# Fitting an antibody to an odorant-binding protein

How can a binder grip a surface where greasy side chains lie among charges of both signs? It has to cover the nonpolar patches without stranding polar groups away from water. This site on a general odorant-binding protein from Chrysopinae poses that problem to an antibody Fv.

Target sequence: MMKYSIINLLICIIFIFNNAENSTANVAMLMEWGQGLMAMTQKFTNAKNECFNMGKIAPAELQSIDFTQIFSRNQKCYLACIYKLAGVMHLGRFNPDGFIQMIPEETLRLDKTGILQRFKSFSARCNAAINQQFSAGNASDECDIAGLIAKCFKQQGNSPLSQHG

Starting Fv: VH: QVQLQQSGAELARPGASVKLSCKASGYNFSNNDIQWLKQRPGQGLEWIGAIFVSDGETKFTQKFKDKATLTADKSSTTAYMQLSSLASEDSAVYYCARVSVKYDAFDYWGQGTTLTVSS VL: QAVVTQESALTTSPGETVTLTCRSSTGAVRYGSYLNWVQEKPDHLFTGLIGGFNKRVPGVPARFSGSLIGDKAALIITGAQTEDEAIYFCALLLLSTFVFGGGTKLTVL

In silico complex, binder last:
């Protein structure tokens, strides 16, 4: 099992459920969000497999991916391939709507808790931070941008203080 | 089928403005870009700029920064280019195109819109 | 300010291998430049051939390939055919903007 794809997906899951303001969400709403997350998982799994089959990363280097550590260049470029195929990145630019657009329309229509709007705001903050790093010369290509996307979503998904914003 | 359908030919006078359209279909417009190019008779392609539809961010060749304005409407899947302060050198065929996510290629092109600027 | 330079014209014969080149004024062509090759046939028919350095667009014949030769990008047509007579543009993403070359007119006699 490739750790990084699961961790990105878990961050999205944690963000969605941690930002649910209404703890009385009915079973149908929870089931629909589960189906949306499964659809996102499938899109990431397909992209991951295609990028691996294109030789974008060696098996040993793939198994060493750890989002708590600094990514190697090859790991960043593998992430870039995945994000491009999943619609999260295009021409070295983060698509701030890319993660949400993997969620089925039916699931999006059920969001009465404001989770979608908070996720959009979070994605917009990530986009601004990434563009700022690029302008400062701290990212030079799509591989660096992919690493920044992964780190931004990990940081915000794990911080209780950033969830209050 | 991916298609980019451009608006019809335009005739304008110097100093006027014109708004050209590019209707996209057959793909996820909101996750992509629209690129705009200019070709004068007997000359090569000149890149004007691009709009990244997801966030509306635009980029331009310096020559066109004050000449062209790019917008996109996600609900109608249509991109627009407005050209202002028209002059005779703006007479050209204008193309929209996209860069594919998978192949990083200008894989689909509009049919072109001819603009004639005459007094 | 960046300039992309191509041969203005080349002539080849059916069955021959021909190489078109693409040079950047900013230095050696690099993978991150999103190298593109675009074909223009009569009546302004544009077809994307190659993107991302060497990724062939679906439906483009296998005789078209992209490569680097020294500091330049190259489009190689292995076994040119008469229908390959066209104008070929290269494009590079330089400083967040695409820059197109002047185009190479390929004649196949």
């Amino acid at each position: 099992m490739m750790k990084y794809s699961i961790i990105n997906l878990l961050i999205c899951i944690i963000f969605i459920f941690n930002n649910a303001e209404n703890s009385t969400a009915n079973v149908a709403m929870l089931m629909e969000w589960g189906q949306g997350l499964m659809a996102m998982t499938q899109k990431f799994t397909n992209a991951k497999n295609e990028c691996f089959n294109m030789g974008k990363i060696a098996p040993a280097e793939l198994q060493s991916i750890d989002f708590t550590q600094i990514f190697s260049r090859n790991q960043k470029c593998y992430l870039a391939c995945i994000y491009k195929l999943a619609g999260v990145m295009h021409l070295g630019r983060f698509n701030p709507d890319g993660f949400i657009q993997m969620i089925p329309e039916e699931t999006l229509r059920l969001d009465k808790t404001g989770i979608l709007q908070r996720f959009k705001s979070f994605s917009a903050r990530c986009n601004a931070a990434i563009n700022q790093q690029f302008s400062a010369g701290n990212a030079s290509d799509e591989c660096d941008i992919a690493g920044l996307i992964a780190k931004c979503f990990k940081q915000q998904g794990n911080s209780p203080l950033s969830q209050h914003g | 089928q991916v298609q980019l359908q451009q608006s019809g030919a335009e005739l304008a006078r110097p100093g006027a403005s014109v708004k050209l359209s590019c209707k996209a279909s057959g793909y996820n417009f909101s996750n992509n870009d629209i690129q705009w190019l200019k070709q004068r008779p007997g000359q090569g392609l000149e890149w004007i700029g691009a709009i990244f539809v997801s966030d509306g961010e635009t980029k331009f060749t310096q020559k066109f920064k004050d000449k062209a304005t790019l917008t996109a409407d996600k609900s109608s899947t249509t991109a627009y280019m407005q050209l202002s302060s028209l002059a005779s050198e703006d007479s050209a065929v204008y193309y929209c195109a996209r860069v594919s996510v998978k192949y990083d290629a200008f894989d689909y092109w509009g049919q072109g819109t001819t603009l004639t600027v005459s007094s | 300010q960046a300039v992309v330079t191509q041969e203005s014209a080349l002539t080849t014969s059916p069955g021959e291998t021909v190489t078109l080149t693409c040079r950047s004024s900013t230095g050696a062509v690099r993978y991150g430049s999103y190298l593109n090759w675009v074909q223009e046939k009569p009546d302004h028919l544009f077809t994307g051939l190659i993107g991302g350095f060497n990724k062939r667009v679906p439906g483009v014949p296998a005789r078209f390939s992209g490569s680097l030769i020294g500091d330049k990008a190259a489009l190689i047509i292995t076994g040119a055919q008469t229908e390959d007579e066209a104008i070929y543009f290269c494009a590079l993403l330089l400083l967040s903007t695409f820059v197109f070359g002047g185009g190479t007119k390929l004649t196949v006699l």

All structures and outcomes here come from computation, with none measured experimentally. Antibody residues carry the prefix H: (heavy) or L: (light) and are numbered sequentially along each chain. Unprefixed residues, such as H90 and L91, are the target's.

## 1. CDR-H2 and CDR-L1

What does H:S54A + L:Y34D do to the starting design? The predicted effect is negative. One substitution removes a hydroxyl and the other trades a ring for an acid, but neither design docks reliably, so contacts offer no explanation. The start remains the current lead.

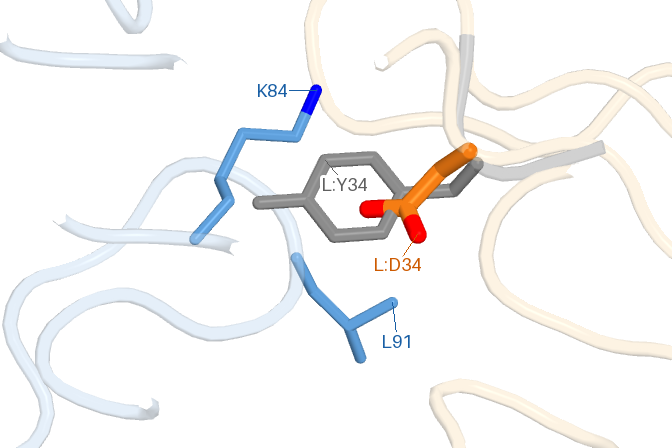
L:Y34D near target K84 and L91, with the old side chain gray, the new one orange and target residues blue. These views use one predicted model apiece and draw its polar contacts as dashes; the text counts only contacts that most of the models share.

## 2. CDR-H1 and CDR-H3

How does H:N31S + H:D104R fare? The modelled interaction gets much stronger, and this variant becomes the current lead. A definite pose emerges, in which H:S31 rests against D97 and hydrogen-bonds to it, as suits a small hydroxyl beside a carboxylate. H:R104 only grazes K84 and L85. Losing an acid might matter, but the two contributions cannot be separated.

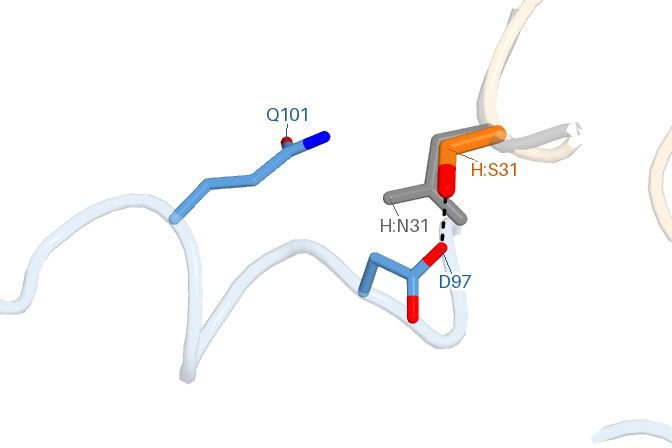
H:N31S with target D97 and Q101.

## 3. CDR-H2 and CDR-L3

What follows from H:F52V + L:L93Y? The pair is predicted to be strongly deleterious. In the current lead, H:F52 lies against L91 and R93, and L:L93 also meets L91. The variant has no dependable pose, perhaps because valine leaves a gap or tyrosine crowds the leucine.

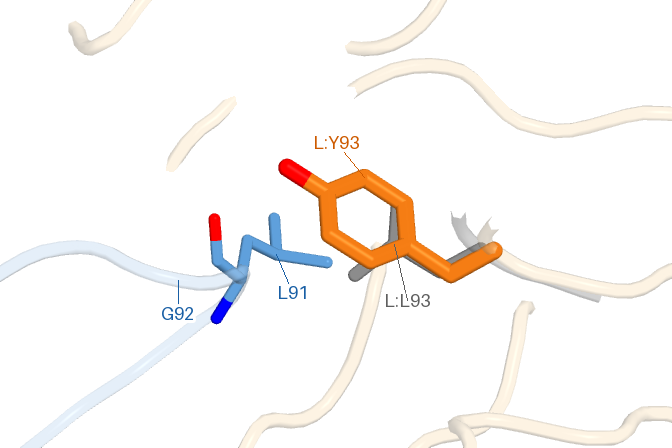
L:L93Y beside target L91 and G92.

## 4. CDR-H2 and CDR-L3

And H:E57F + L:F98M? The modelled interaction gets much weaker. H:E57 had leaned on R93 and L:F98 on L91, but docking is now uncertain. Flexible methionine may replace the ring poorly, though either substitution could be responsible.

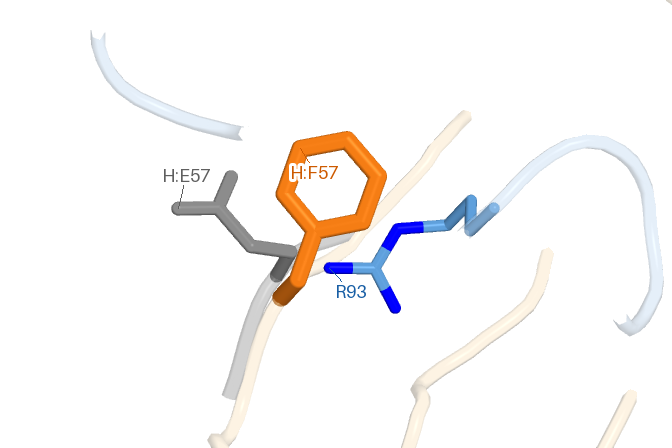
H:E57F next to target R93.

## 5. CDR-H3 and CDR-L3

Does H:R104D + L:S96E help? No, the predicted effect is negative, and the pose becomes unreliable. The variant restores the original acid at the fringe and replaces L:S96, which hydrogen-bonded to the L91 backbone. Glutamate cannot donate such a bond, but the paired change leaves the cause open.

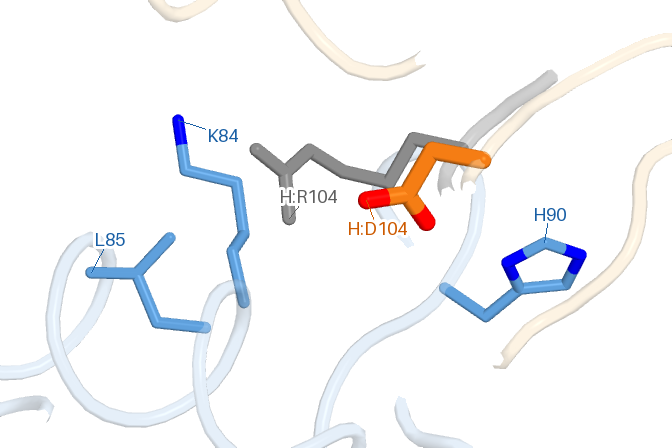
H:R104D with target K84, L85 and H90.

## 6. CDR-L1

What about L:Y34W alone? Its predicted effect is strongly negative. L:Y34 both nestles against L91 and hydrogen-bonds to its backbone, whereas tryptophan yields no settled pose. The larger ring, lacking a hydroxyl, probably cannot do both jobs.

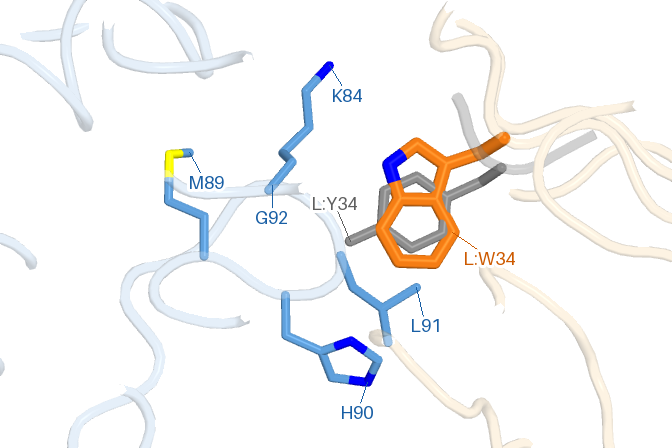
L:Y34W among target K84, H90 and L91.

## 7. CDR-H2 and CDR-H3

Where does H:D55W + H:V101L lead? The modelled interaction weakens sharply. H:D55 had formed a salt bridge with R93 and hydrogen bonds with N127 and N131, while H:V101 fitted against G87 and H90. No clear pose survives. Tryptophan seems ill suited to that polar network, although the longer leucine may also interfere.

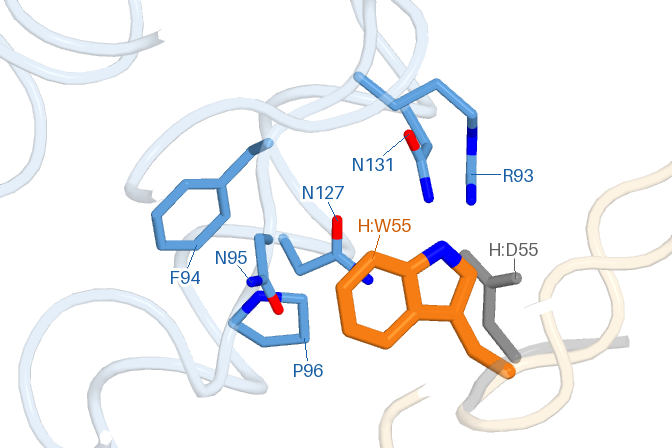
H:D55W near target R93, N127 and N131.

## 8. CDR-H1 and CDR-H3

How does the target take H:S31K + H:V99I? This variant is predicted to be highly deleterious. H:S31 had bonded to D97, and H:V99 touched H90 and L91 while its backbone hydrogen-bonded to H90. Lysine could in principle pair with D97, yet docking turns uncertain, suggesting that at least one position has little spare room.

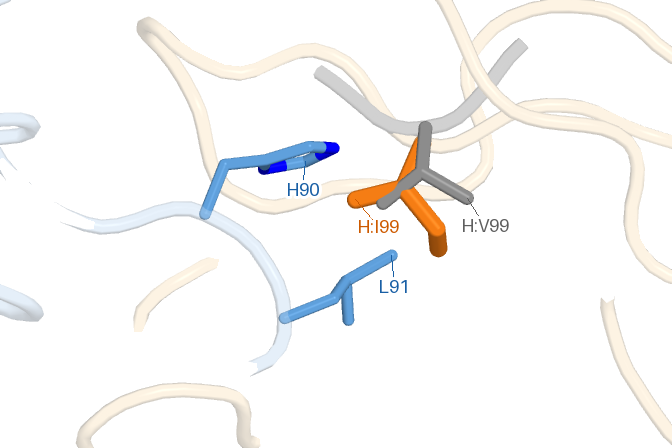
H:V99I beside target H90 and L91.

## 9. CDR-H2 and CDR-H3

What comes of H:F52P + H:R104S? The predicted effect is strongly negative, with no trustworthy pose. H:R104 made only glancing contact, so the likelier cause is again losing the ring that covers L91 and R93. Proline may also distort the loop.

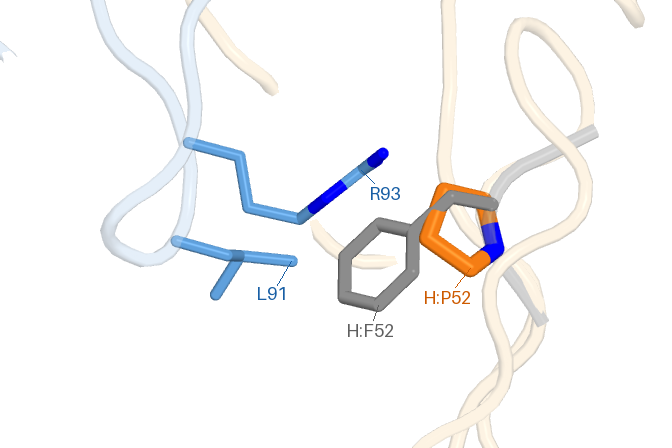
H:F52P with target L91 and R93.

## 10. CDR-H3 and CDR-L1

Is H:S100Y + L:Y34T an improvement? No, the modelled interaction gets far weaker and the placement doubtful. H:S100 only brushed H90, and tyrosine may not fit there. Threonine keeps a hydroxyl at L:34, but is probably too short to reach the L91 backbone.

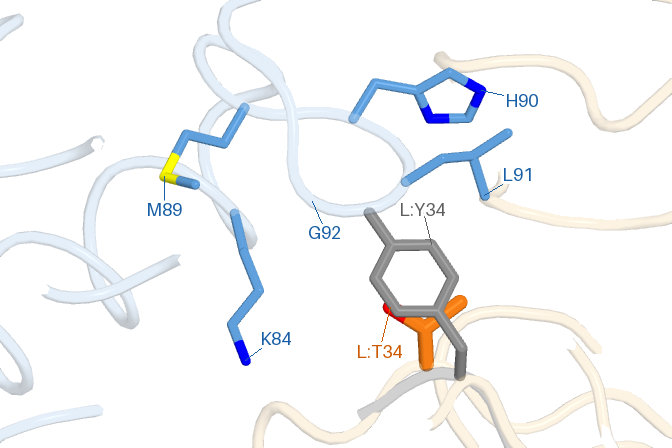
L:Y34T near target K84, H90 and L91.

## 11. CDR-H2 and CDR-L3

What happens with H:E57F + L:S96W? The pair is predicted to be beneficial and becomes the current lead. H:F57 keeps the R93 contact and adds F134. L:W96 exchanges serine's hydrogen bond to the L91 backbone for one to the G92 backbone, and spreads over G92, R93, F134 and D141.

Both rings plausibly bury more surface. Since H:F57 is tolerated here, suspicion for variant 4 shifts toward L:F98M.

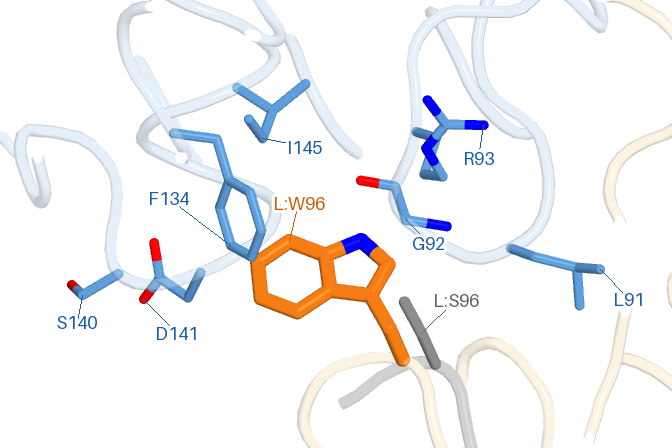
L:S96W with target G92, R93, F134 and D141.

## 12. CDR-L3

What does L:W96Q change? The modelled interaction gets weaker. Glutamine loses the G92 hydrogen bond and the broad packing, merely skimming L91, G92, D141 and E142. A new hydrogen bond from H:K59 to the L91 backbone does not make up the difference. The large ring appears to matter, and L:W96 stays.

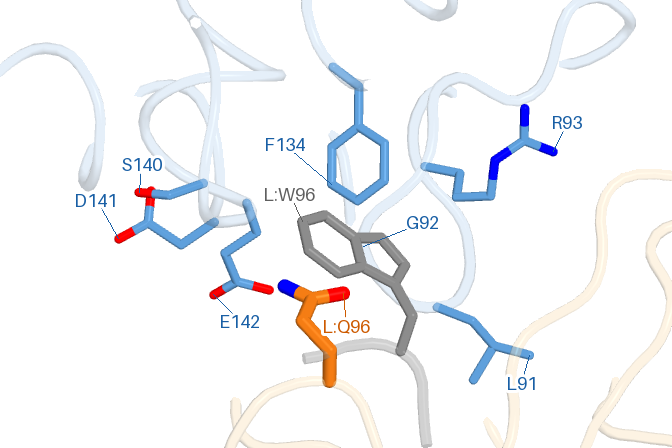
L:W96Q near target G92, F134 and D141.

## 13. CDR-H3 and CDR-L1

How about H:S100M + L:S33N? The predicted effect is strongly negative, and the pose is no longer secure. H:S100 had brushed H90, while L:S33 touched and hydrogen-bonded to K84. Both replacements are larger, so crowding at either site is plausible.

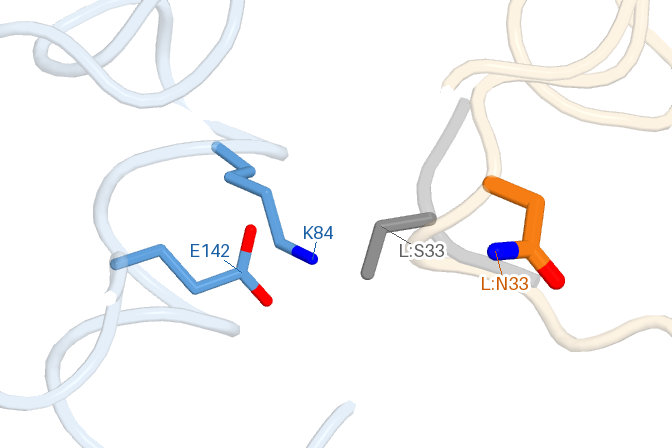
L:S33N beside target K84 and E142.

## 14. CDR-L1

What does L:G32D bring? Its predicted effect is positive, making this variant the current lead. Glycine had no steady contact. Aspartate forms salt bridges with K56 and K84, sits against C81 and K84, and hydrogen-bonds to K84 through its backbone. These gains apparently outweigh the like charges now close together: L:D32 near E142, and L:R30 near K56.

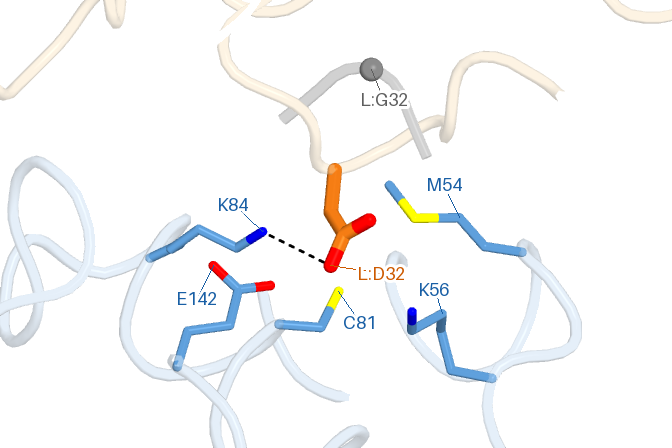
L:G32D with target K56, C81, K84 and E142.

## 15. CDR-H2 and CDR-L1

What results from H:S54T + L:Y34W? The modelled interaction gets much weaker, without a reliable pose. H:S54 scarcely reached P96, whereas L:Y34 lay against K84 and L91 and bonded to the L91 backbone. Tryptophan alone was damaging in variant 6, so it is the likelier cause.

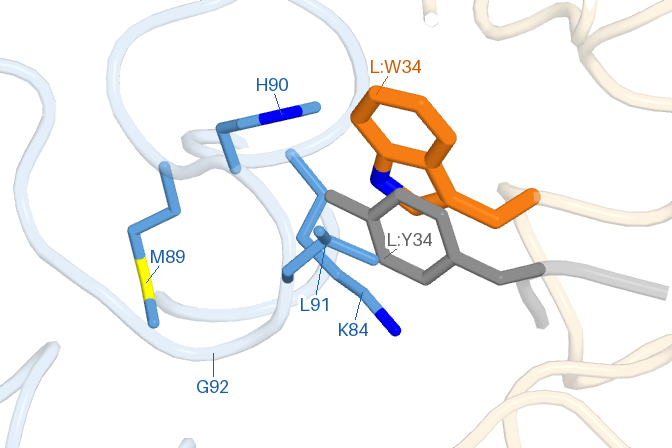
L:Y34W among target K84, H90 and L91.

## The resulting design

Variant 14 is the best overall, carrying H:N31S + H:E57F + H:D104R + L:G32D + L:S96W. Its predicted interaction is far stronger than the start's, and its modelled interface is well defined.

Final Fv: VH: QVQLQQSGAELARPGASVKLSCKASGYNFSSNDIQWLKQRPGQGLEWIGAIFVSDGFTKFTQKFKDKATLTADKSSTTAYMQLSSLASEDSAVYYCARVSVKYRAFDYWGQGTTLTVSS VL: QAVVTQESALTTSPGETVTLTCRSSTGAVRYDSYLNWVQEKPDHLFTGLIGGFNKRVPGVPARFSGSLIGDKAALIITGAQTEDEAIYFCALLLLWTFVFGGGTKLTVL

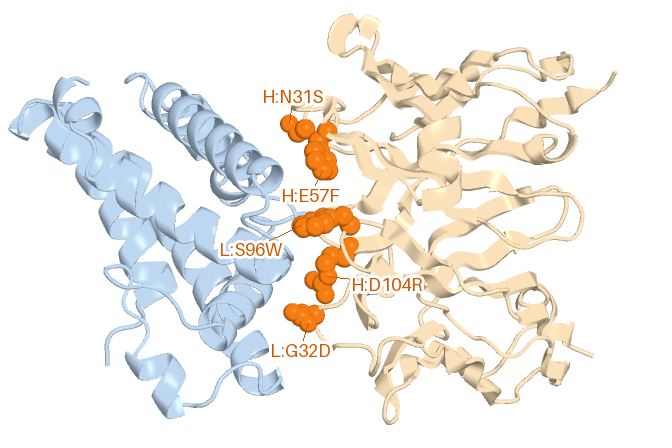
The final complex, with the target pale blue, the binder pale orange and side chains that differ from the start as orange spheres.

## What this target wants

The predictions favor a close nonpolar fit around the target's H90–R93 loop, supplied by H:F52, H:V99, H:V101, L:L93 and L:F98. They also favor rings that pack while hydrogen-bonding to the loop's backbone: tyrosine at L:34 and tryptophan at L:96. H:F57 extends the cover to F134, though its own benefit is not isolated.

Around this core, the modelled interface uses short polar side chains: H:D55 for R93, N127 and N131, L:D32 for K56 and K84, H:D33 for H90, and H:S31 for D97.

The clearest substitutions to avoid are tryptophan at L:34 and glutamine at L:96. Paired substitutions also suggest, less firmly, that the predictions disfavor removing the H:F52 or L:F98 ring, replacing H:D55 with a bulky side chain, or enlarging H:V99, H:S100 and H:V101.